# Mutating a nanobody against a rubrerythrin domain protein

The target is a bacterial rubrerythrin diiron-binding domain-containing protein.

Target sequence: MARGAPMDQKKAYGPHEAVTLGLELEIAGYNFYTRVAQAATDYRIRDLFQHLANSEKEHRRVIKEEIEPIFAPEWYREEDQEMMAQYLRKIEKQPVFPNPEKAEAIVRGADSAIKAIDIGILAEKQAVEYFLFLRDATRDGTGKQAFDRLRLEEVKHLKLLNDLKKDLLA

Starting nanobody, numbered sequentially along the chain: QVQLAESGGGLVQPGGSLRLSCSASGGISSAANMGWYRQAPGKQRELVASIDTLIDVTTNYADSVKGRFTISRDNVEKRVYLEMNNLKPEDTAVYYCNAKILGFDYWGQGTQVTVSS

Here is the predicted structure of the unmutated complex.
């Protein structure tokens, strides 16, 4: 059975697949942030990236244990499902988090702190957009509140990363 | 499907004022970035003003309209407005509403603004 063929097949993204792909992105974030924290010699970098990694782990728990159990087919309007599917295919093709080999090159290279922060900023902006979309596409009030809570956490992370970048460049 | 509808264009004398409105309907209601572009005959479409609410509210204006135009947004009604004051003949153009949702651009049909005595 062919999936993702260049001409004829699109990967199907129902509401459950969208949430599942989101969990995979959280795992990639956890792995990258953990590696940055492990490699950091500046305690400000280590502590922030360890905090981000821990938060990614907690977000996975919330999605898996609090959101997935109450997930219903009417979470997405039909037009929202197609837009989400296009977005997730775009992210899947161009992931913001580097693979382990590229992550290692980044942490060993020149300007490793700024490069890691810039990746974090990009990833957190993407996460804010993702949870904002899910909040607005979800009709269930409990799910909507949970996605908004996750969105606000990612807004805090983005502000912390921007602030640290300013401090390092000052 | 996201649909954008502009209104408020028209003919006005130099120094006059207009208020453009854009409403979004269909699909997702929470475009974090909305704005106004304009295109005069024979010219490229250019940004006039944008408002981004993804994190904090930030606005951006073309230099040619700073101090004269104000963009604002009503998230409850999913509308964006452009208050245009001290209008000049060079502001004559078709004005287009834009929304950016998950990196994709959506456009309205445009509304004509003509500044002439």

All structures and changes in binding described here are computed predictions, and none has been measured.

## CDR1 and CDR3 beside the target's helices

What does A32P do in CDR1 of the starting nanobody?

This mutant is expected to be a stronger binder, and it becomes the template for further mutations. Alanine only grazes the target's L132, whereas proline rests against it. The ring probably offers the leucine more nonpolar surface, and it may also stiffen the loop.

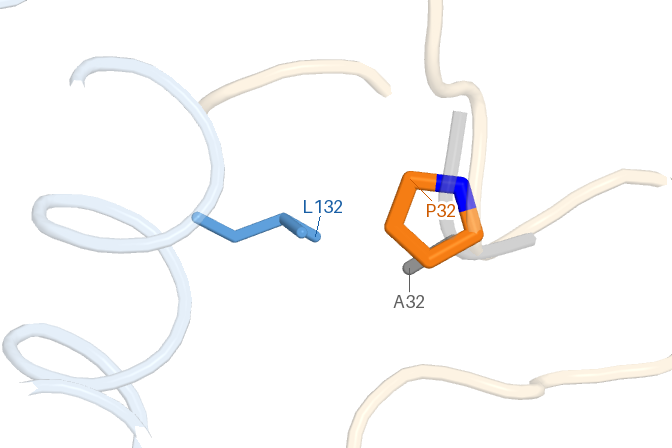
A32P beside the target's L132, with the old side chain in gray, the new one in orange and target residues in blue. Throughout, dashed lines are the polar contacts of just the one model drawn; the discussion ignores those that don't recur across predictions.

How does G103L in CDR3 compare with the template?

Predicted binding is about the same, so G103 stays. Glycine hardly reaches the target's K90 and E129, while leucine lies against Y87 and K90 and makes a backbone hydrogen bond to K90. Elsewhere, the binder's D56 loses its salt bridge to the target's K159, which may cancel the local gain.

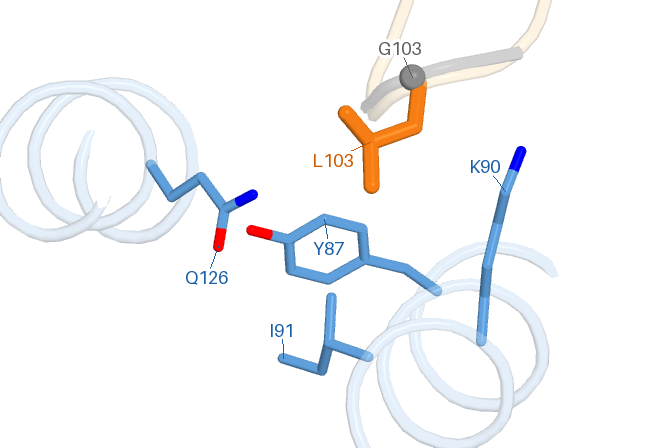
G103L with the target's Y87, K90, I91 and Q126.

## The CDR1 and CDR2 sides of the interface

What happens with G27S + D56Y, in CDR1 and CDR2 respectively?

A much stronger binder is expected, and both mutations enter the template. G27 has only faint contact with the target's R77, E79 and D80. Serine, whose hydroxyl can both donate and accept, hydrogen bonds to R77 and D80 and also meets F133. At 56, a salt bridge with the target's K159 gives way to tyrosine lying against that lysine.

The binder's P32 and L54 also gain contact with the target's E129 and K125 respectively, while its L102 leaves M83. This mutant alone cannot divide the credit between the two mutations.

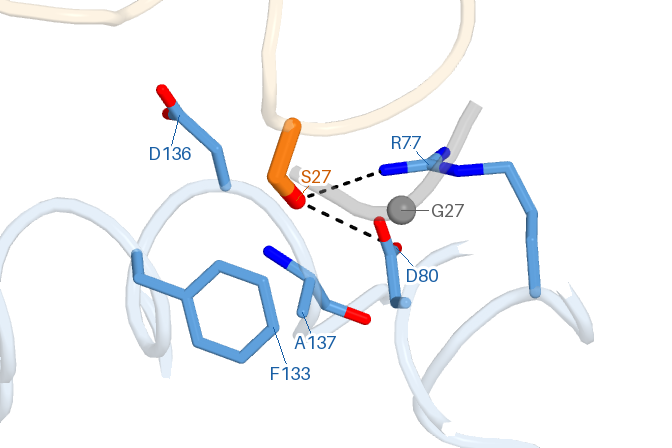
G27S with the target's R77, D80, F133, D136 and A137, the old binder laid onto the new pose.

## Positions in CDR3 and CDR1

What is the effect of L102V in CDR3?

The mutant is expected to be a far weaker binder, and leucine is kept. L102 sits against the target's Y87, E129, Y130 and F133, with a backbone hydrogen bond to E129. Valine retains only Y87, and the binder's P32 also parts from E129. Though still hydrophobic, valine is one carbon shorter and seems unable to span this aromatic patch.

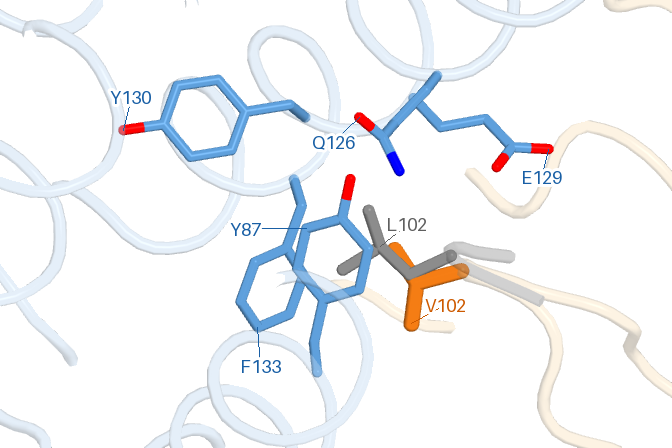
L102V among the target's Y87, Q126, E129, Y130 and F133.

And A31G in CDR1?

Here the prediction is a much weaker binder, so the template keeps A31. Neither residue touches the target consistently, but other positions shift. The binder's S27 and I28 gain some packing, while S30 loses its hydrogen bond to the target's D136, and P32 and the L102 backbone both let go of E129. Glycine's flexibility may unsettle a loop shape that alanine supports.

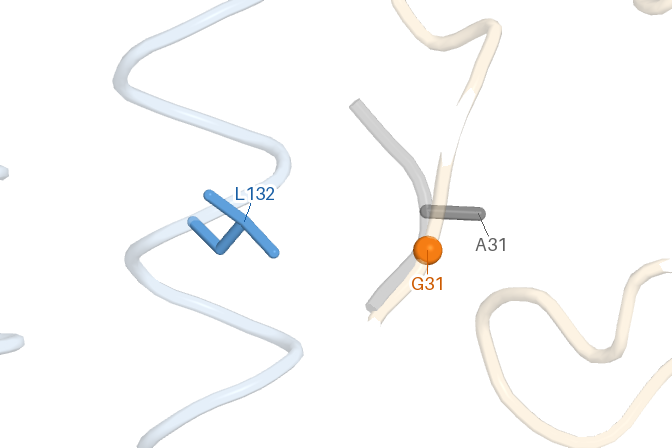
A31G near the target's L132.

How does L102E fare in CDR3?

It is expected to be a far weaker binder than the template and is dropped. The model cannot place this mutant reliably, so there are no new contacts to compare. A plausible reason is that glutamate brings a negative charge into leucine's largely aromatic site, right beside the target's own acidic E129.

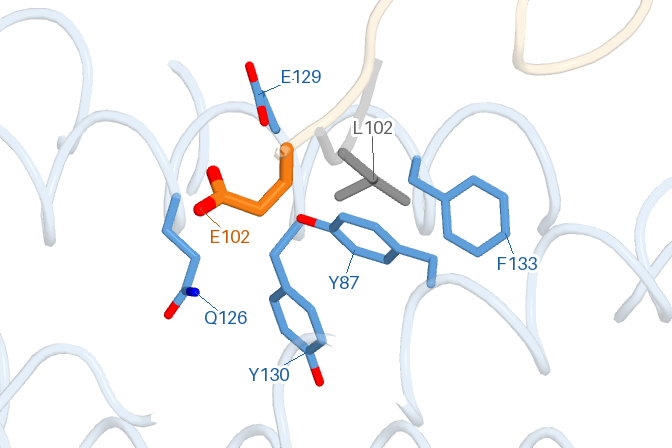
L102E with the target's Y87, Q126, E129, Y130 and F133.

## Positions near the target's K159 and R77

What follows from Y56F in CDR2?

Removing the hydroxyl is expected to give a weaker binder, and tyrosine remains. Both rings lie against the target's K159, and the binder's I101 even gains contact with M83. The contacts therefore do not explain the decline, though a polar tip may be more comfortable beside a charged lysine.

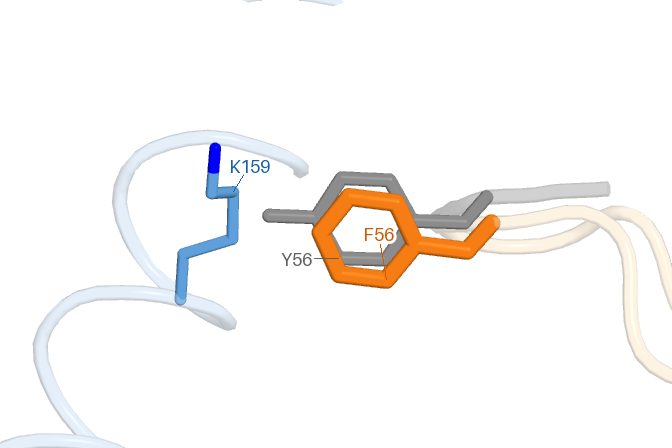
Y56F next to the target's K159.

What about G26M in CDR1?

A weaker binder is predicted, so G26 is retained. Glycine brushes the target's R77 and E79, and methionine, for all its length, only brushes R77. The binder's S27 loses a hydrogen bond to D80, and its P32 contact and L102 backbone bond with E129 disappear. The long nonpolar side chain appears to disturb the fit while finding no partner at this charged edge.

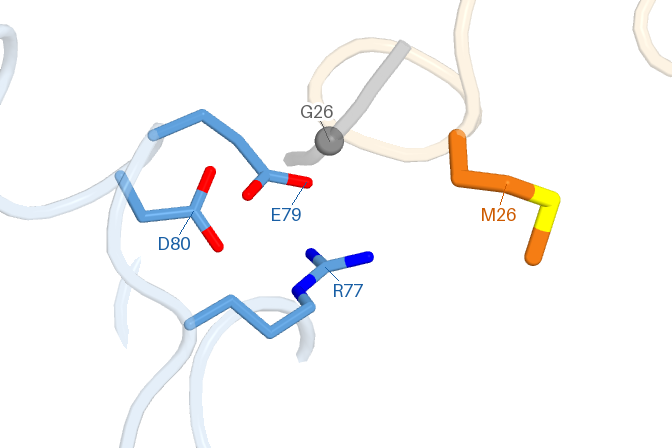
G26M with the target's R77, E79 and D80.

Where does Y56I in CDR2 leave the design?

It too is expected to be a weaker binder, and the template is unchanged. Tyrosine lies along the target's K159, but isoleucine makes no lasting contact. Since phenylalanine keeps that contact and also does worse, the lack of a polar group may matter here more than the lost packing.

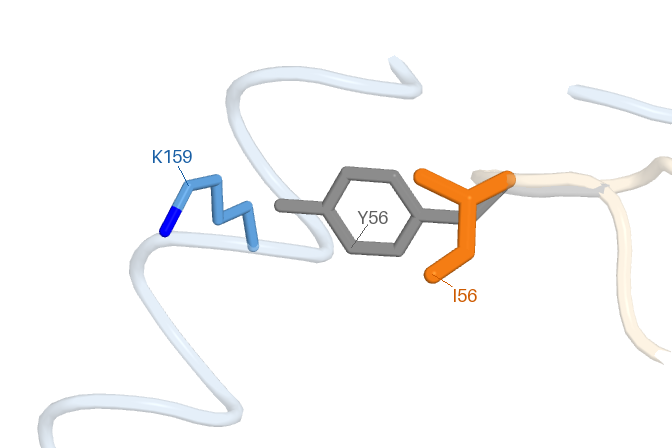
Y56I beside the target's K159.

## Side chains in CDR3 and CDR2

What does I101F bring to CDR3?

The expectation is a stronger binder, and this mutant becomes the template. Isoleucine only skims the target's M83, E129, L132 and F133, whereas phenylalanine presses against all four. The larger, flat ring probably fills a mostly hydrophobic space, which seems to outweigh the binder's F104 losing contact with the target's Y87.

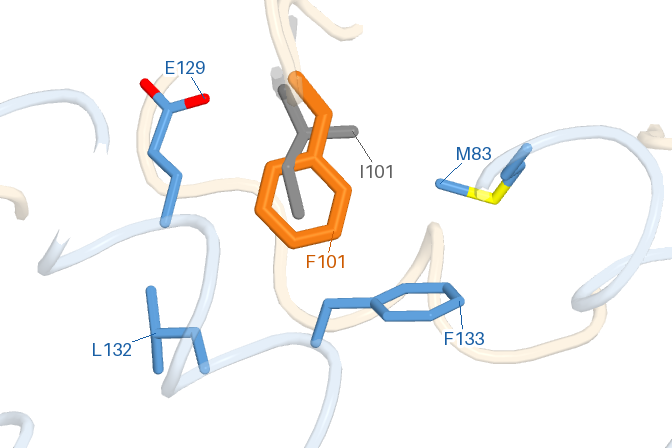
I101F among the target's M83, E129, L132 and F133.

What if Y56D restores the original CDR2 residue?

This mutant is expected to bind about as well as the template, which keeps Y56. Aspartate gives up the packing on the target's K159 without forming a steady salt bridge, while the binder's S30 gains contact with L132.

Packing on K159 thus looks dispensable, and G27S probably supplied most of the gain from G27S + D56Y, although F101 is now present too. With the same caveat, the two polar residues tried at 56 fare better than the two purely hydrophobic ones.

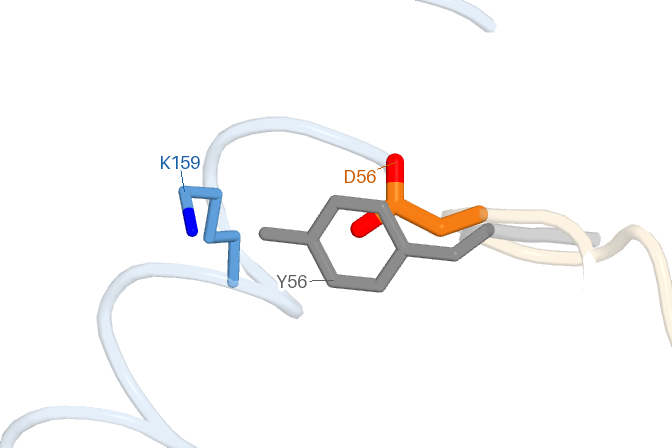
Y56D near the target's K159.

How does the interface respond to L54V in CDR2?

Little change in binding is expected, and L54 stays. Leucine rests on the target's K125, V128 and L158, while valine only grazes these and V155. The binder's F101 also loses contact with L132. The contacts do not show why this costs so little, but close packing appears less critical at 54 than at 102.

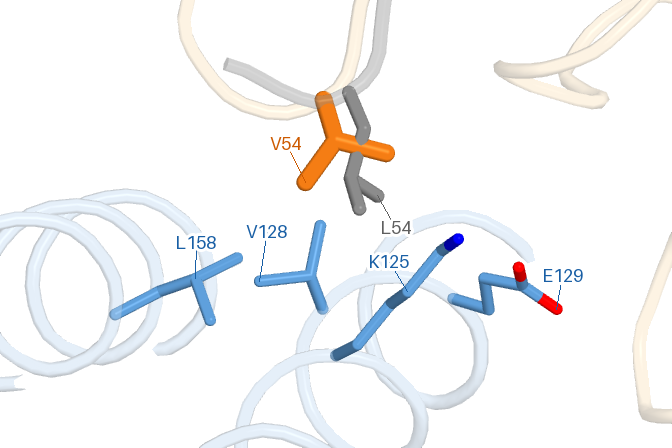
L54V with the target's K125, V128, E129 and L158.

## CDR1 and CDR3 around the target's D80 and F133

What comes of S27W + G103W, in CDR1 and CDR3?

The pair is expected to make a much weaker binder, and neither mutation is kept. W27 lies against the target's D80, M83 and F133 but forfeits serine's hydrogen bonds to R77 and D80. W103 reaches K90, I91 and Q126, where glycine made little contact.

The target's M83 exchanges the binder's I28 and F101 for L102 and F104, and P32 comes away from L132. Lost hydrogen bonds and crowding are both plausible causes, and the two mutations cannot be judged separately.

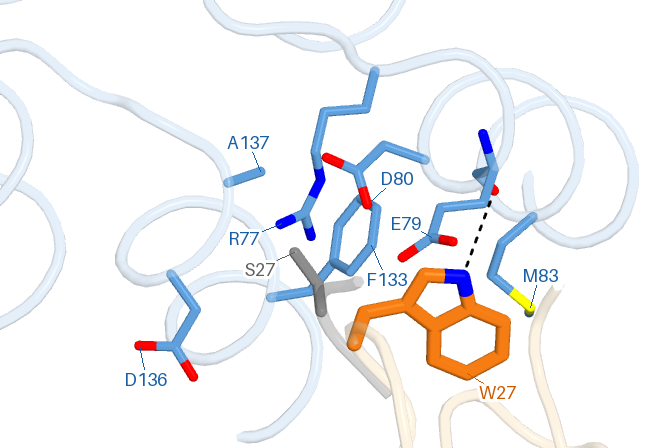
S27W with the target's R77, E79, D80, M83, F133, D136 and A137.

What difference does G26D make in CDR1?

Neither a stronger nor a weaker binder is expected, so glycine stays. Both residues only brush the target's R77 and E79, and glycine also brushes D80. The binder's S27 gains a hydrogen bond and packing with E79 while losing F133 and its backbone bond to D80, and Y106 loses its hydrogen bond to Q86. These exchanges may roughly balance, with a small polar residue suiting this charged edge better than methionine.

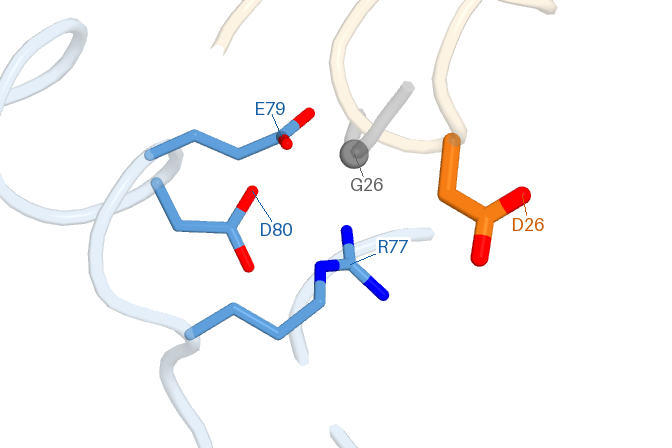
G26D with the target's R77, E79 and D80.

How does F101L + L102V play out in CDR3?

A far weaker binder is expected, and the template stands. L101 holds the target's M83 and F133 but loses E129 and L132. V102 again keeps only Y87, giving up F133, E129 and the backbone hydrogen bond. The binder's P32 and L54 lose contacts as well. L102V alone caused a large predicted drop earlier, so the share of F101L is unknown.

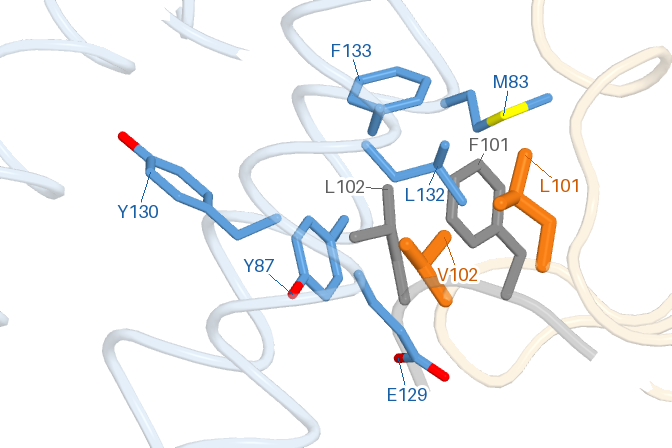
F101L + L102V with the target's M83, Y87, E129, Y130, L132 and F133.

And P32L + F101I, in CDR1 and CDR3?

This combination is expected to be a much weaker binder and is set aside. L32 keeps the target's L132 but loses E129, and I101 holds only M83 of phenylalanine's four partners. The binder's F104 regains Y87, but I28 leaves M83 and S27 loses its backbone bond to D80. Undoing I101F probably explains part of the drop, and losing proline's rigidity may add to it.

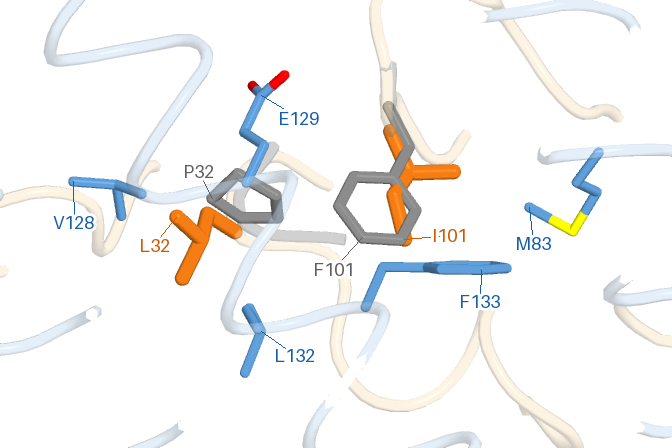
P32L + F101I with the target's M83, V128, E129, L132 and F133.

What does F101Y change in CDR3?

Expected binding is essentially level with the template, so F101 is kept. Tyrosine meets the same target residues, M83, E129, L132 and F133, and adds a hydrogen bond to the F133 backbone. The shared ring seems to do the work, and the new bond may only repay the cost of taking a hydroxyl out of water.

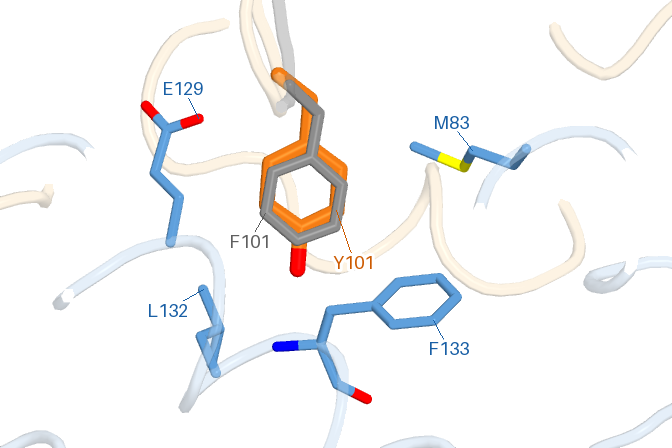
F101Y among the target's M83, E129, L132 and F133.

## What the target wants from a binder

The best design overall carries G27S + A32P + D56Y + I101F. It is expected to be a much stronger binder than the starting nanobody, and its interface is modelled with moderate confidence.

Its sequence is: QVQLAESGGGLVQPGGSLRLSCSASGSISSAPNMGWYRQAPGKQRELVASIDTLIYVTTNYADSVKGRFTISRDNVEKRVYLEMNNLKPEDTAVYYCNAKFLGFDYWGQGTQVTVSS

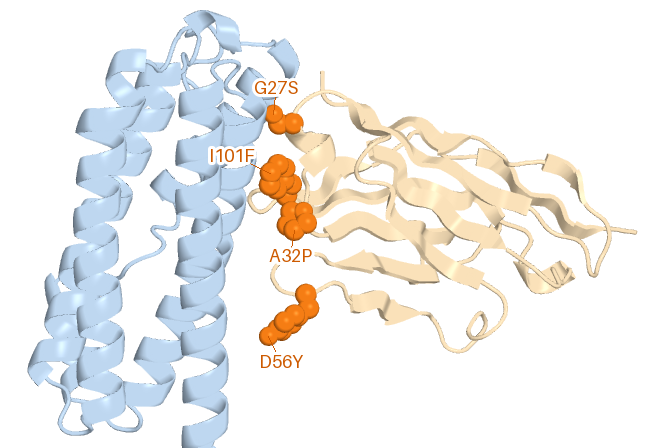
The whole final complex, with the target in pale blue, the binder in pale orange and side chains that differ from the start as orange spheres.

The predictions favor a well-filled hydrophobic center on the target's M83, Y87, L132 and F133, alongside E129. The binder serves it best with phenylalanine or tyrosine at 101, leucine at 102 and proline at 32. At the charged edge they favor serine at 27, bonding to the target's R77 and D80, and alanine at 31, which seems to support the loop that brings S30 to the target's D136.

The periphery looks more tolerant. Predicted binding holds with leucine or valine at binder position 54, tyrosine or aspartate at 56, glycine or aspartate at 26, and glycine or leucine at 103.

The predictions argue against shortening or charging L102, glycine at 31, methionine at 26, purely hydrophobic residues at 56, and paired tryptophans at 27 and 103. Extra contacts alone do not ensure a predicted gain, particularly when they come at the expense of the central packing or the CDR1 hydrogen bonds.